Changing a helical minibinder against POP5

Target sequence: MVRFKNRYVCFEIMLEPSHASDTAQPLVMTNQDILRLVRENVKLNFGDSGAGLILAGMQVKHFNPHTRLGIIKVPRDHIKMVTATLALITRAKKTPCALRVRHTSGTIKKCQKSAIRTDRELILAYHKDANVAQLLRDSESQISALEI

Starting binder: SEILELLKQFVDALEVIIEYYRKNGDGDDSKKALRRVIKRMMRALARYFRRELRRLRREEDDEEEEDEDE

The two are predicted to dock like this:
Amino acid sequence: MVRFKNRYVCFEIMLEPSHASDTAQPLVMTNQDILRLVRENVKLNFGDSGAGLILAGMQVKHFNPHTRLGIIKVPRDHIKMVTATLALITRAKKTPCALRVRHTSGTIKKCQKSAIRTDRELILAYHKDANVAQLLRDSESQISALEI
Amino acid sequence: SEILELLKQFVDALEVIIEYYRKNGDGDDSKKALRRVIKRMMRALARYFRRELRRLRREEDDEEEEDEDE
Repeated sequence: MVRFKNRYVCFEIMLEPSHASDTAQPLVMTNQDILRLVRENVKLNFGDSGAGLILAGMQVKHFNPHTRLGIIKVPRDHIKMVTATLALITRAKKTPCALRVRHTSGTIKKCQKSAIRTDRELILAYHKDANVAQLLRDSESQISALEI
Repeated sequence: SEILELLKQFVDALEVIIEYYRKNGDGDDSKKALRRVIKRMMRALARYFRRELRRLRREEDDEEEEDEDE
């Protein structure tokens, strides 16, 4: 019996800020919004028939609107098509953007460790006010609570 | 090295998409899909480079302010 294997992809949505304060602006999207974004772009790249194959088993696990960092669970066989799709996204909810794949891992634990570290770096780099402590606590709590 | 990793990401993405259409498309469909993908990749790269140029400009402004204080 062939074992079903999954991968976890950690990605960042990079916005095009005109000022330093714009880097702190949240991108308010739900997990469903992220799923729709990826699904639409999979269809653009691979057509409707290709999309059906690729989207099977794909699940959005997390998205932090303040850091714009997200996590997608993907069957191992589809990871290259999904990461290719992420790399080619240029708009999220009509907002110009670019996506960067930050980390890919075979376990949720490695993904959580990388995502917590990356969220911390982004929060410290782009959020300079009293909210930093709360953002750090929320990030670690939400990512640590993720289930397979 | 961050920009090099991002460029590799785009090259990998392009290879995946070209191979998909090589296997699953005819010659005309493959050309149309490739053009669309290339245009989208150019747009994504342009946004990334614009973001990096703005970051570098901010660093230059900070260094000029620091030098001026010395």

The target is POP5, a subunit of ribonucleases P and MRP, from Kickxellaceae. The 70-residue binder lays two helices on it. The first runs from the target's strand at L99 to V101, across A87, A84 and M81, to N45 and F46. The second passes the target's L88 and T90 and reaches P96, C97 and the stretch from M14 to P17. All structures here are modeled, so every effect on binding is a prediction and none is measured.

Each variant is compared with the baseline, the best design so far. Changes are always in the binder, and the residues they touch are the target's unless noted.

The first variant is Q9F+R43F. Q9 packs on A87 and V101 and hydrogen-bonds to the backbone of L99 and V101, while R43 rests on T90 near the like charge of R91. Predicted binding is about the same. Both rings keep the packing, and removing the charge repulsion may offset the lost hydrogen bonds.

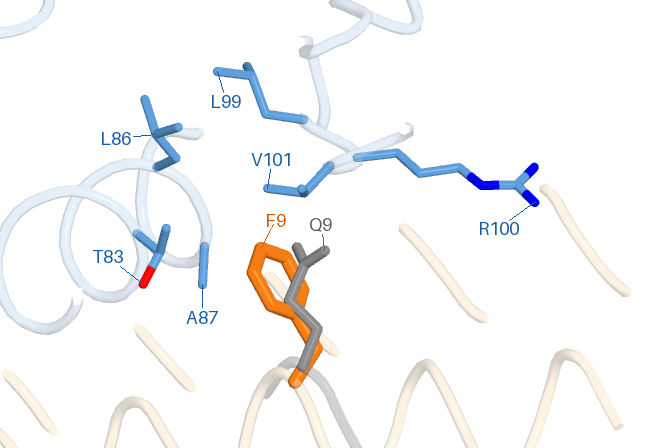
Q9F beside A87, L99 and V101, with the old side chain gray, the new one orange and target residues blue. Only one of the repeated predictions is pictured each time, with dashes for its possible hydrogen bonds; the text goes by what most predictions agree on, which may be fewer bonds.

R40Y replaces an arginine that packs on L44 and hydrogen-bonds to N41, N45 and the L88 backbone. Predicted binding is weaker. The tyrosine packs on L88 and T90 without those bonds, and the binder's R43 leaves T90. The ring may fit poorly among these neighbors, though the contacts do not settle the cause.

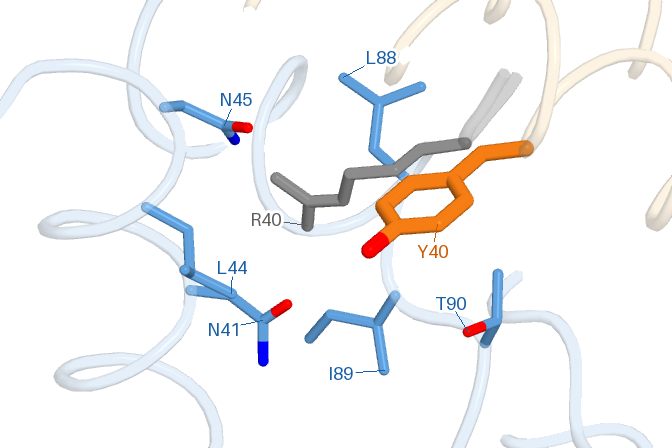
R40Y with N41, N45, L88 and T90.

In A44L+R54L, the alanine only grazes A87, T90 and A98, and the arginine hydrogen-bonds to the P17 backbone. The model finds no real difference. The new leucine at 44 packs on L88, T90 and A98, but the one at 54 has no lasting contact, and the binder's R40 loses N41 and L44. Gains and losses may cancel.

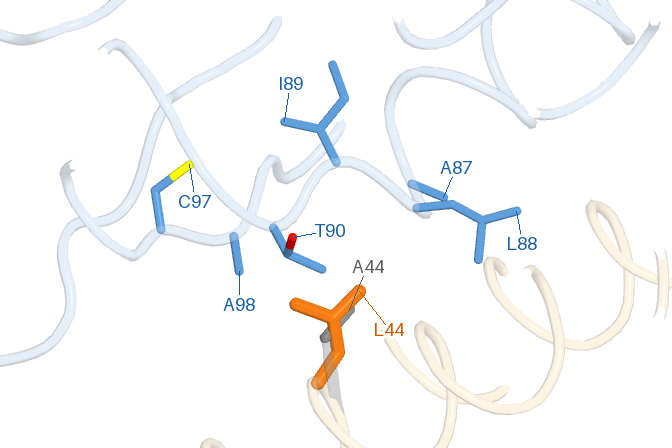
A44L with L88, T90 and A98.

V16I enlarges a valine lying against K80, M81 and A84. The change is computed to be neutral. Isoleucine touches the same residues, so its extra carbon seems to add little.

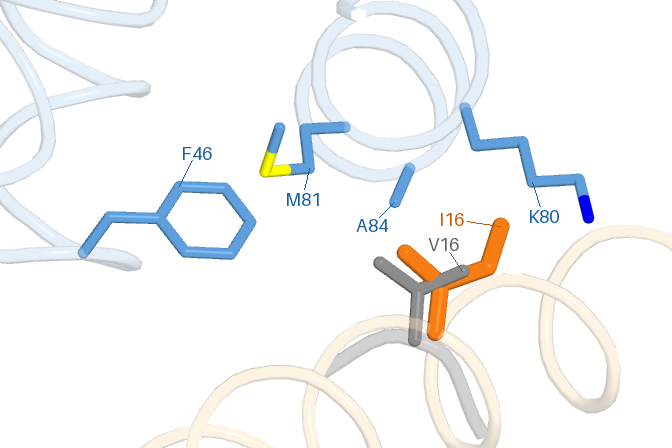
V16I with K80, M81 and A84.

R47I changes an arginine that forms a salt bridge with E16, hydrogen-bonds to the T90 backbone and packs on P96 and C97, close to R91. Predicted binding is stronger, and R47I enters the baseline. Isoleucine packs on E16, P96, C97 and A98. Covering this largely nonpolar patch, with no positive charge near R91, is probably worth more than the lost polar bonds.

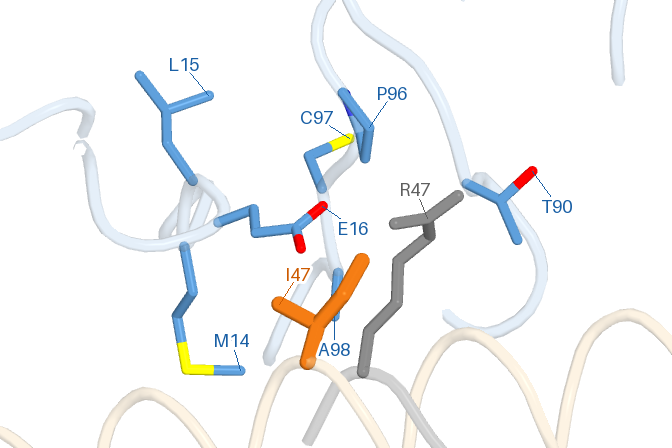
R47I with E16, P96, C97 and A98.

Next is R40Y+R58Y. R40 now hydrogen-bonds to N45 and packs on L88 and T90, and R58 sits near the like charge of K128. Predicted binding holds level. Y40 keeps the packing, Y58 lies against K128, and the binder's R36 picks up a bond to N45. Either the new baseline or the second change could explain why Y40 is tolerated here.

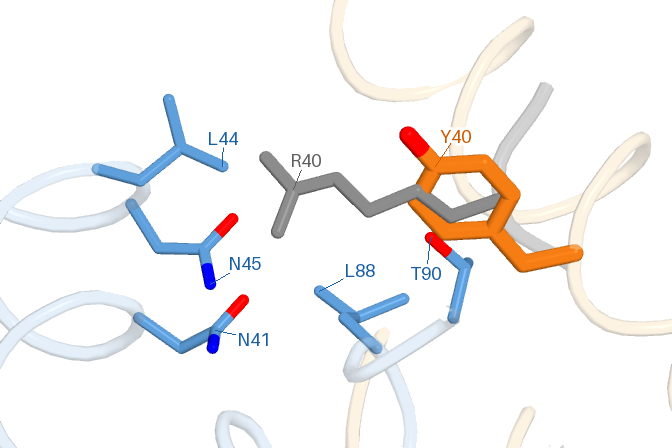
R40Y with N45, L88 and T90.

Q9G+R55V removes the glutamine that packs on A87 and bonds to the L99 and V101 backbone, plus an arginine that just brushes Y126. This variant is less likely to bind, by the model. Glycine hardly reaches A87, and valine has no regular partner. Position 9 is the likelier cause, since glycine gives up packing that phenylalanine kept and tends to loosen a helix, but neither change is tested alone.

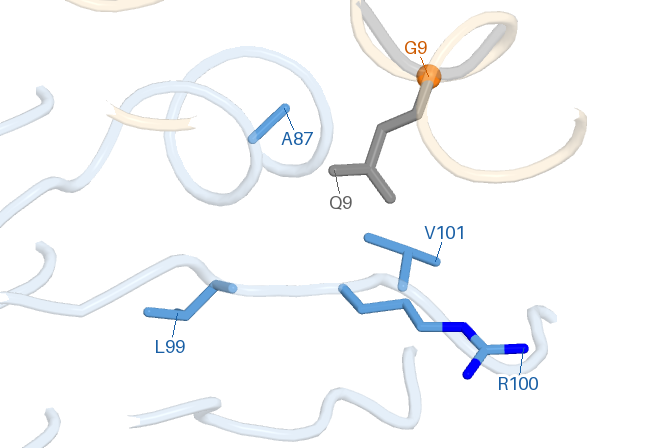
Q9G with A87, L99 and V101.

In R36S+A44V, R36 hydrogen-bonds to the backbone of the target's L44, and A44 makes only glancing contact with A98. The pair is computed to be favorable, and both changes are kept. Serine makes no stable contact, valine lightly touches A87, I89, T90 and A98, and the binder's M41 settles on L88. Valine may fill a small gap, but the credit cannot be divided.

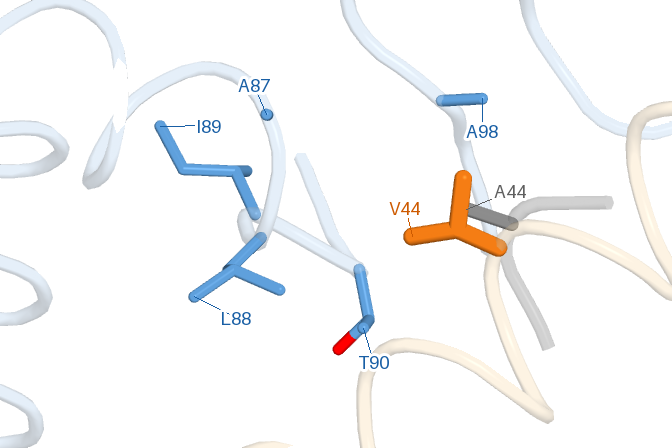
A44V with A87, I89, T90 and A98.

F10T+R51H changes a phenylalanine that scarcely meets A87 and an arginine that packs on M14 and P17 and bonds to the L15 backbone. By the model, this variant is more likely to bind, and it becomes the baseline. Histidine keeps the arginine's contacts, while threonine stays off the target. The binder's L6 regains R100, and Q9 regains A87 and L99. The first helix may sit better, though either change could be responsible.

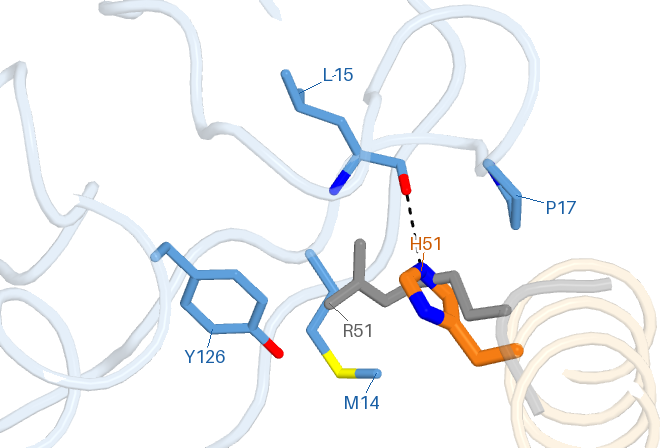
R51H with M14, L15 and P17.

Y20F+R43I alters a tyrosine on F46 and M81 and an arginine on T90. Predicted binding is essentially unchanged. Phenylalanine holds F46 but loses M81, and isoleucine keeps T90, so the main packing survives.

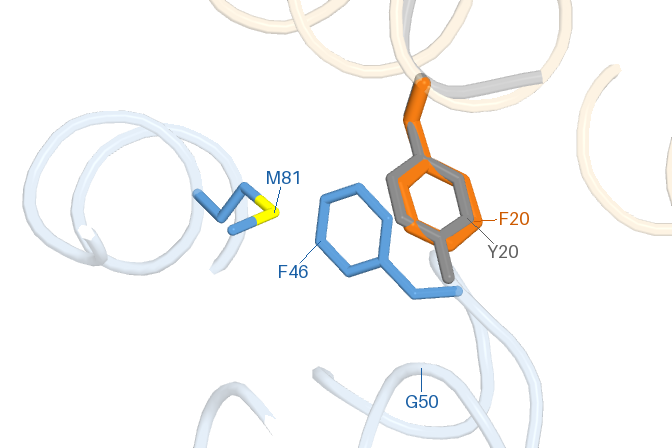
Y20F with F46 and M81.

Y20F+R54V pairs that ring change with replacement of R54, which now bonds to the A20 backbone and forms a salt bridge with D22. The computed effect is negligible. F20 again stays on F46, and valine packs on P17, perhaps making up for the polar links.

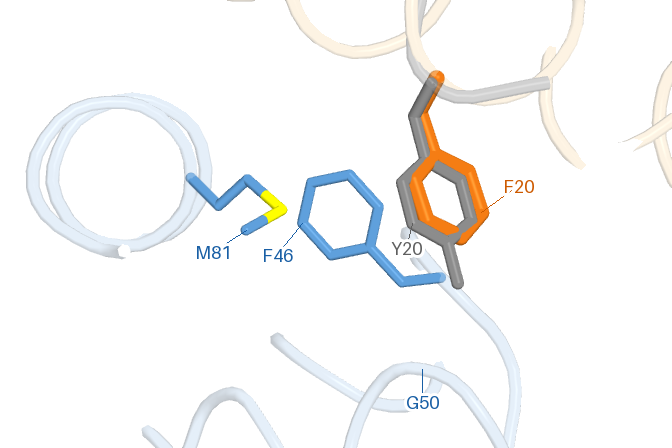
Y20F with F46, G50 and M81.

Y20F+V37A changes the same tyrosine and trims a valine that packs on L88. Binding is predicted to be similar. F20 covers F46, G50 and M81, while alanine nearly loses L88. Across these pairings, the tyrosine hydroxyl appears dispensable.

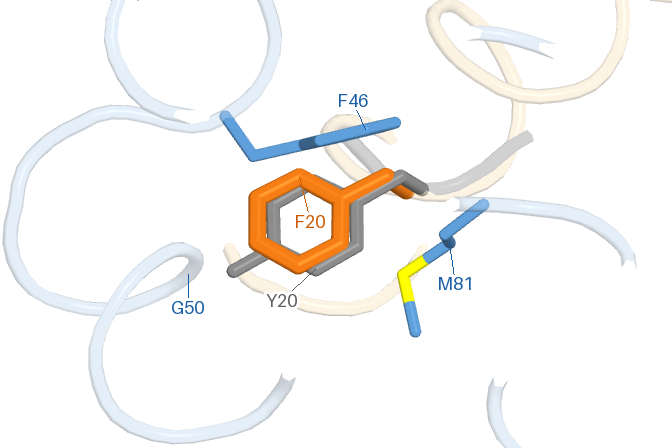
Y20F near F46, G50 and M81.

R43I alone replaces the arginine lying on T90. The prediction hardly moves. Isoleucine makes the same contact, suggesting that it depends on side-chain carbons and not on charge.

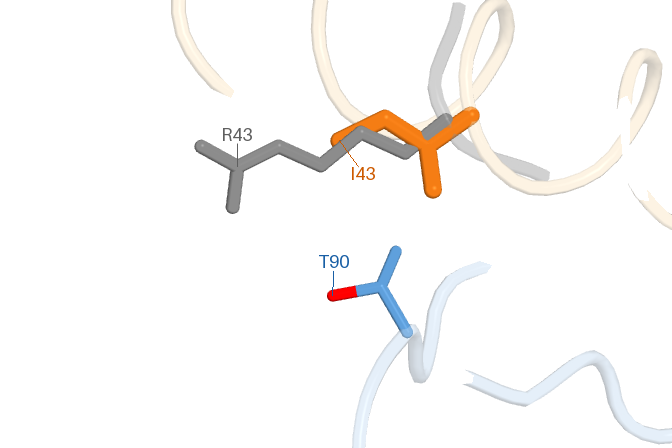
R43I with T90.

R40N shortens a residue that now packs on L44 and T90 and hydrogen-bonds to N45. It is computed to be neither favorable nor unfavorable. Asparagine keeps only T90, so the bond to N45 seems unnecessary in this baseline.

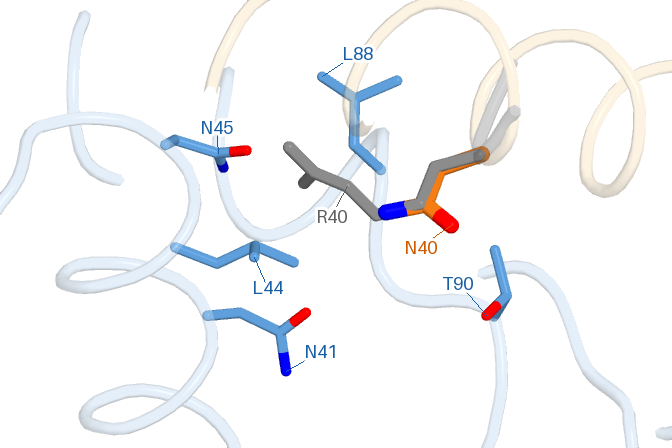
R40N with L44, N45 and T90.

I17P changes a first-helix residue that packs on N45 and F46. The result is computed to be unfavorable. Proline makes only faint contact with either, and the binder's A13 loses L88. Lacking a backbone NH, proline probably disturbs the helix as well as thinning the packing.

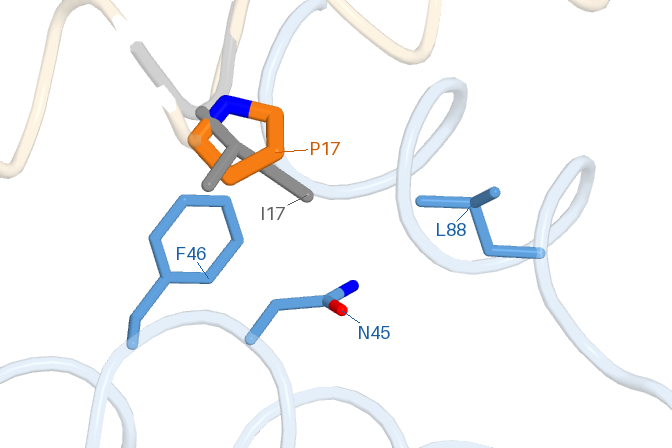
I17P with N45, F46 and L88.

R54V alone removes the links to A20 and D22. Predicted binding stays where it is. Valine again lies on P17, apparently an even trade at this edge of the site.

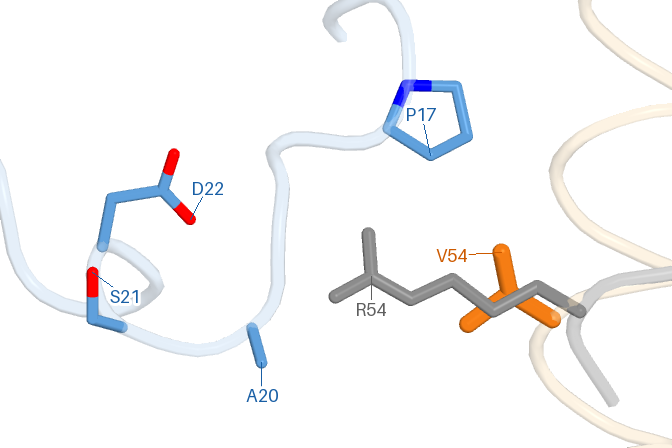
R54V with P17, A20 and D22.

D26M+R55E changes a loop aspartate and a second-helix arginine, neither in regular contact with the target. The model rates it about equal to the baseline. Methionine finds no partner, and glutamate hydrogen-bonds to Y126, a peripheral bond that may be too exposed to matter.

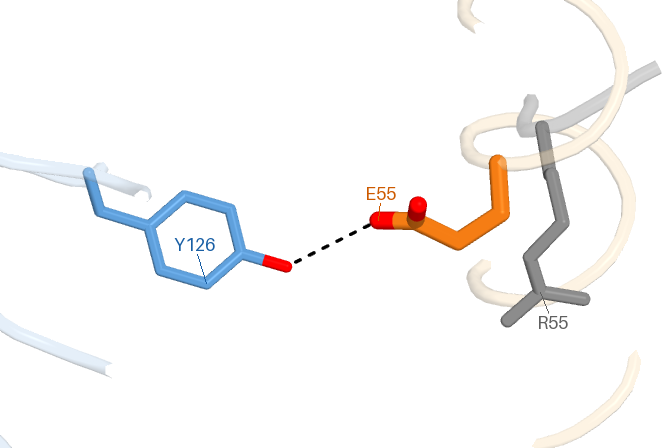
R55E with Y126.

R43I+R54V replaces both the arginine on T90 and the one reaching A20 and D22. Predicted binding is again comparable. Isoleucine packs on T90 and valine on P17, as they do separately, with no sign of added benefit together.

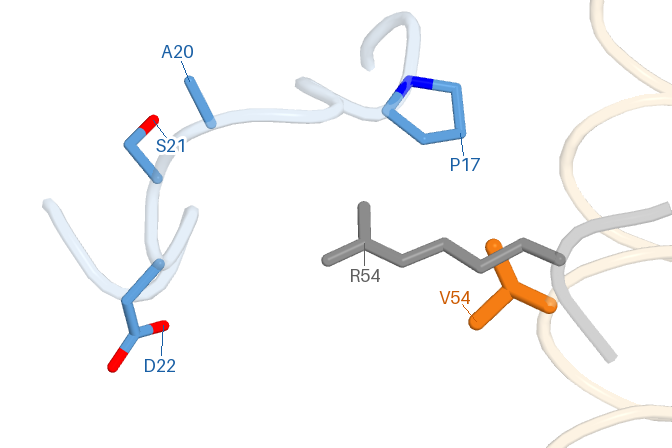
R54V near P17, A20 and D22.

V16Y puts a ring in place of the valine on K80, M81 and A84. The model shows no clear shift in binding. Tyrosine keeps K80 and M81 and exchanges A84 for F46, which suggests spare room but little to gain from filling it.

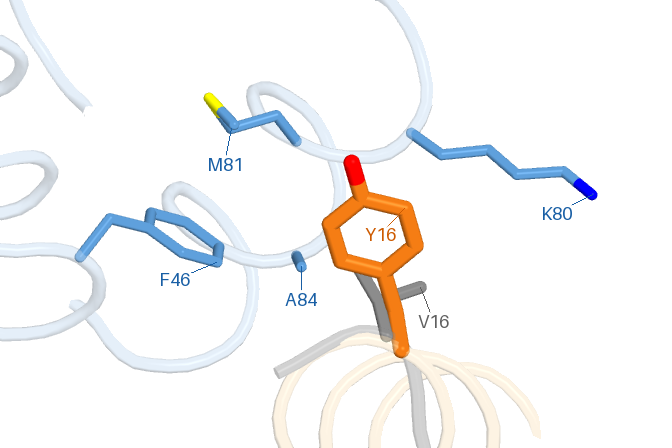
V16Y with F46, K80, M81 and A84.

The best design carries F10T+R36S+A44V+R47I+R51H. Its predicted binding is far stronger than the starting binder's, and its interface is modeled with confidence.

Final binder: SEILELLKQTVDALEVIIEYYRKNGDGDDSKKALRSVIKRMMRVLAIYFRHELRRLRREEDDEEEEDEDE

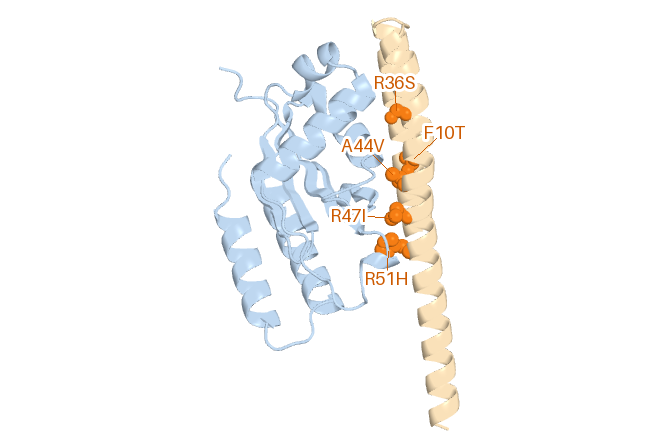
The final complex, with the target pale blue, the binder pale orange and side chains that differ from the start as orange spheres.

The predictions favor compact nonpolar packing along the second helix. The clearest case is isoleucine at binder position 47, over the target's P96, C97 and A98. Valine at 44, which ends up packed on L88 and A98, and histidine at 51, on M14 and P17 with a bond to the L15 backbone, also belong to the favored design. Each arrives with a partner change, S36 or T10, so its own share is uncertain.

On the first helix, the predictions favor keeping a substantial side chain at 9 against A87 and V101, with glutamine also bonding to the target's backbone. They favor isoleucine at 17 against N45 and F46, and accept either tested aromatic ring at 20. Positions 16, 43 and 54 tolerate the nonpolar replacements tried, with no computed gain. The choices to avoid are proline at 17 and probably glycine at 9, while tyrosine at 40 is at best neutral.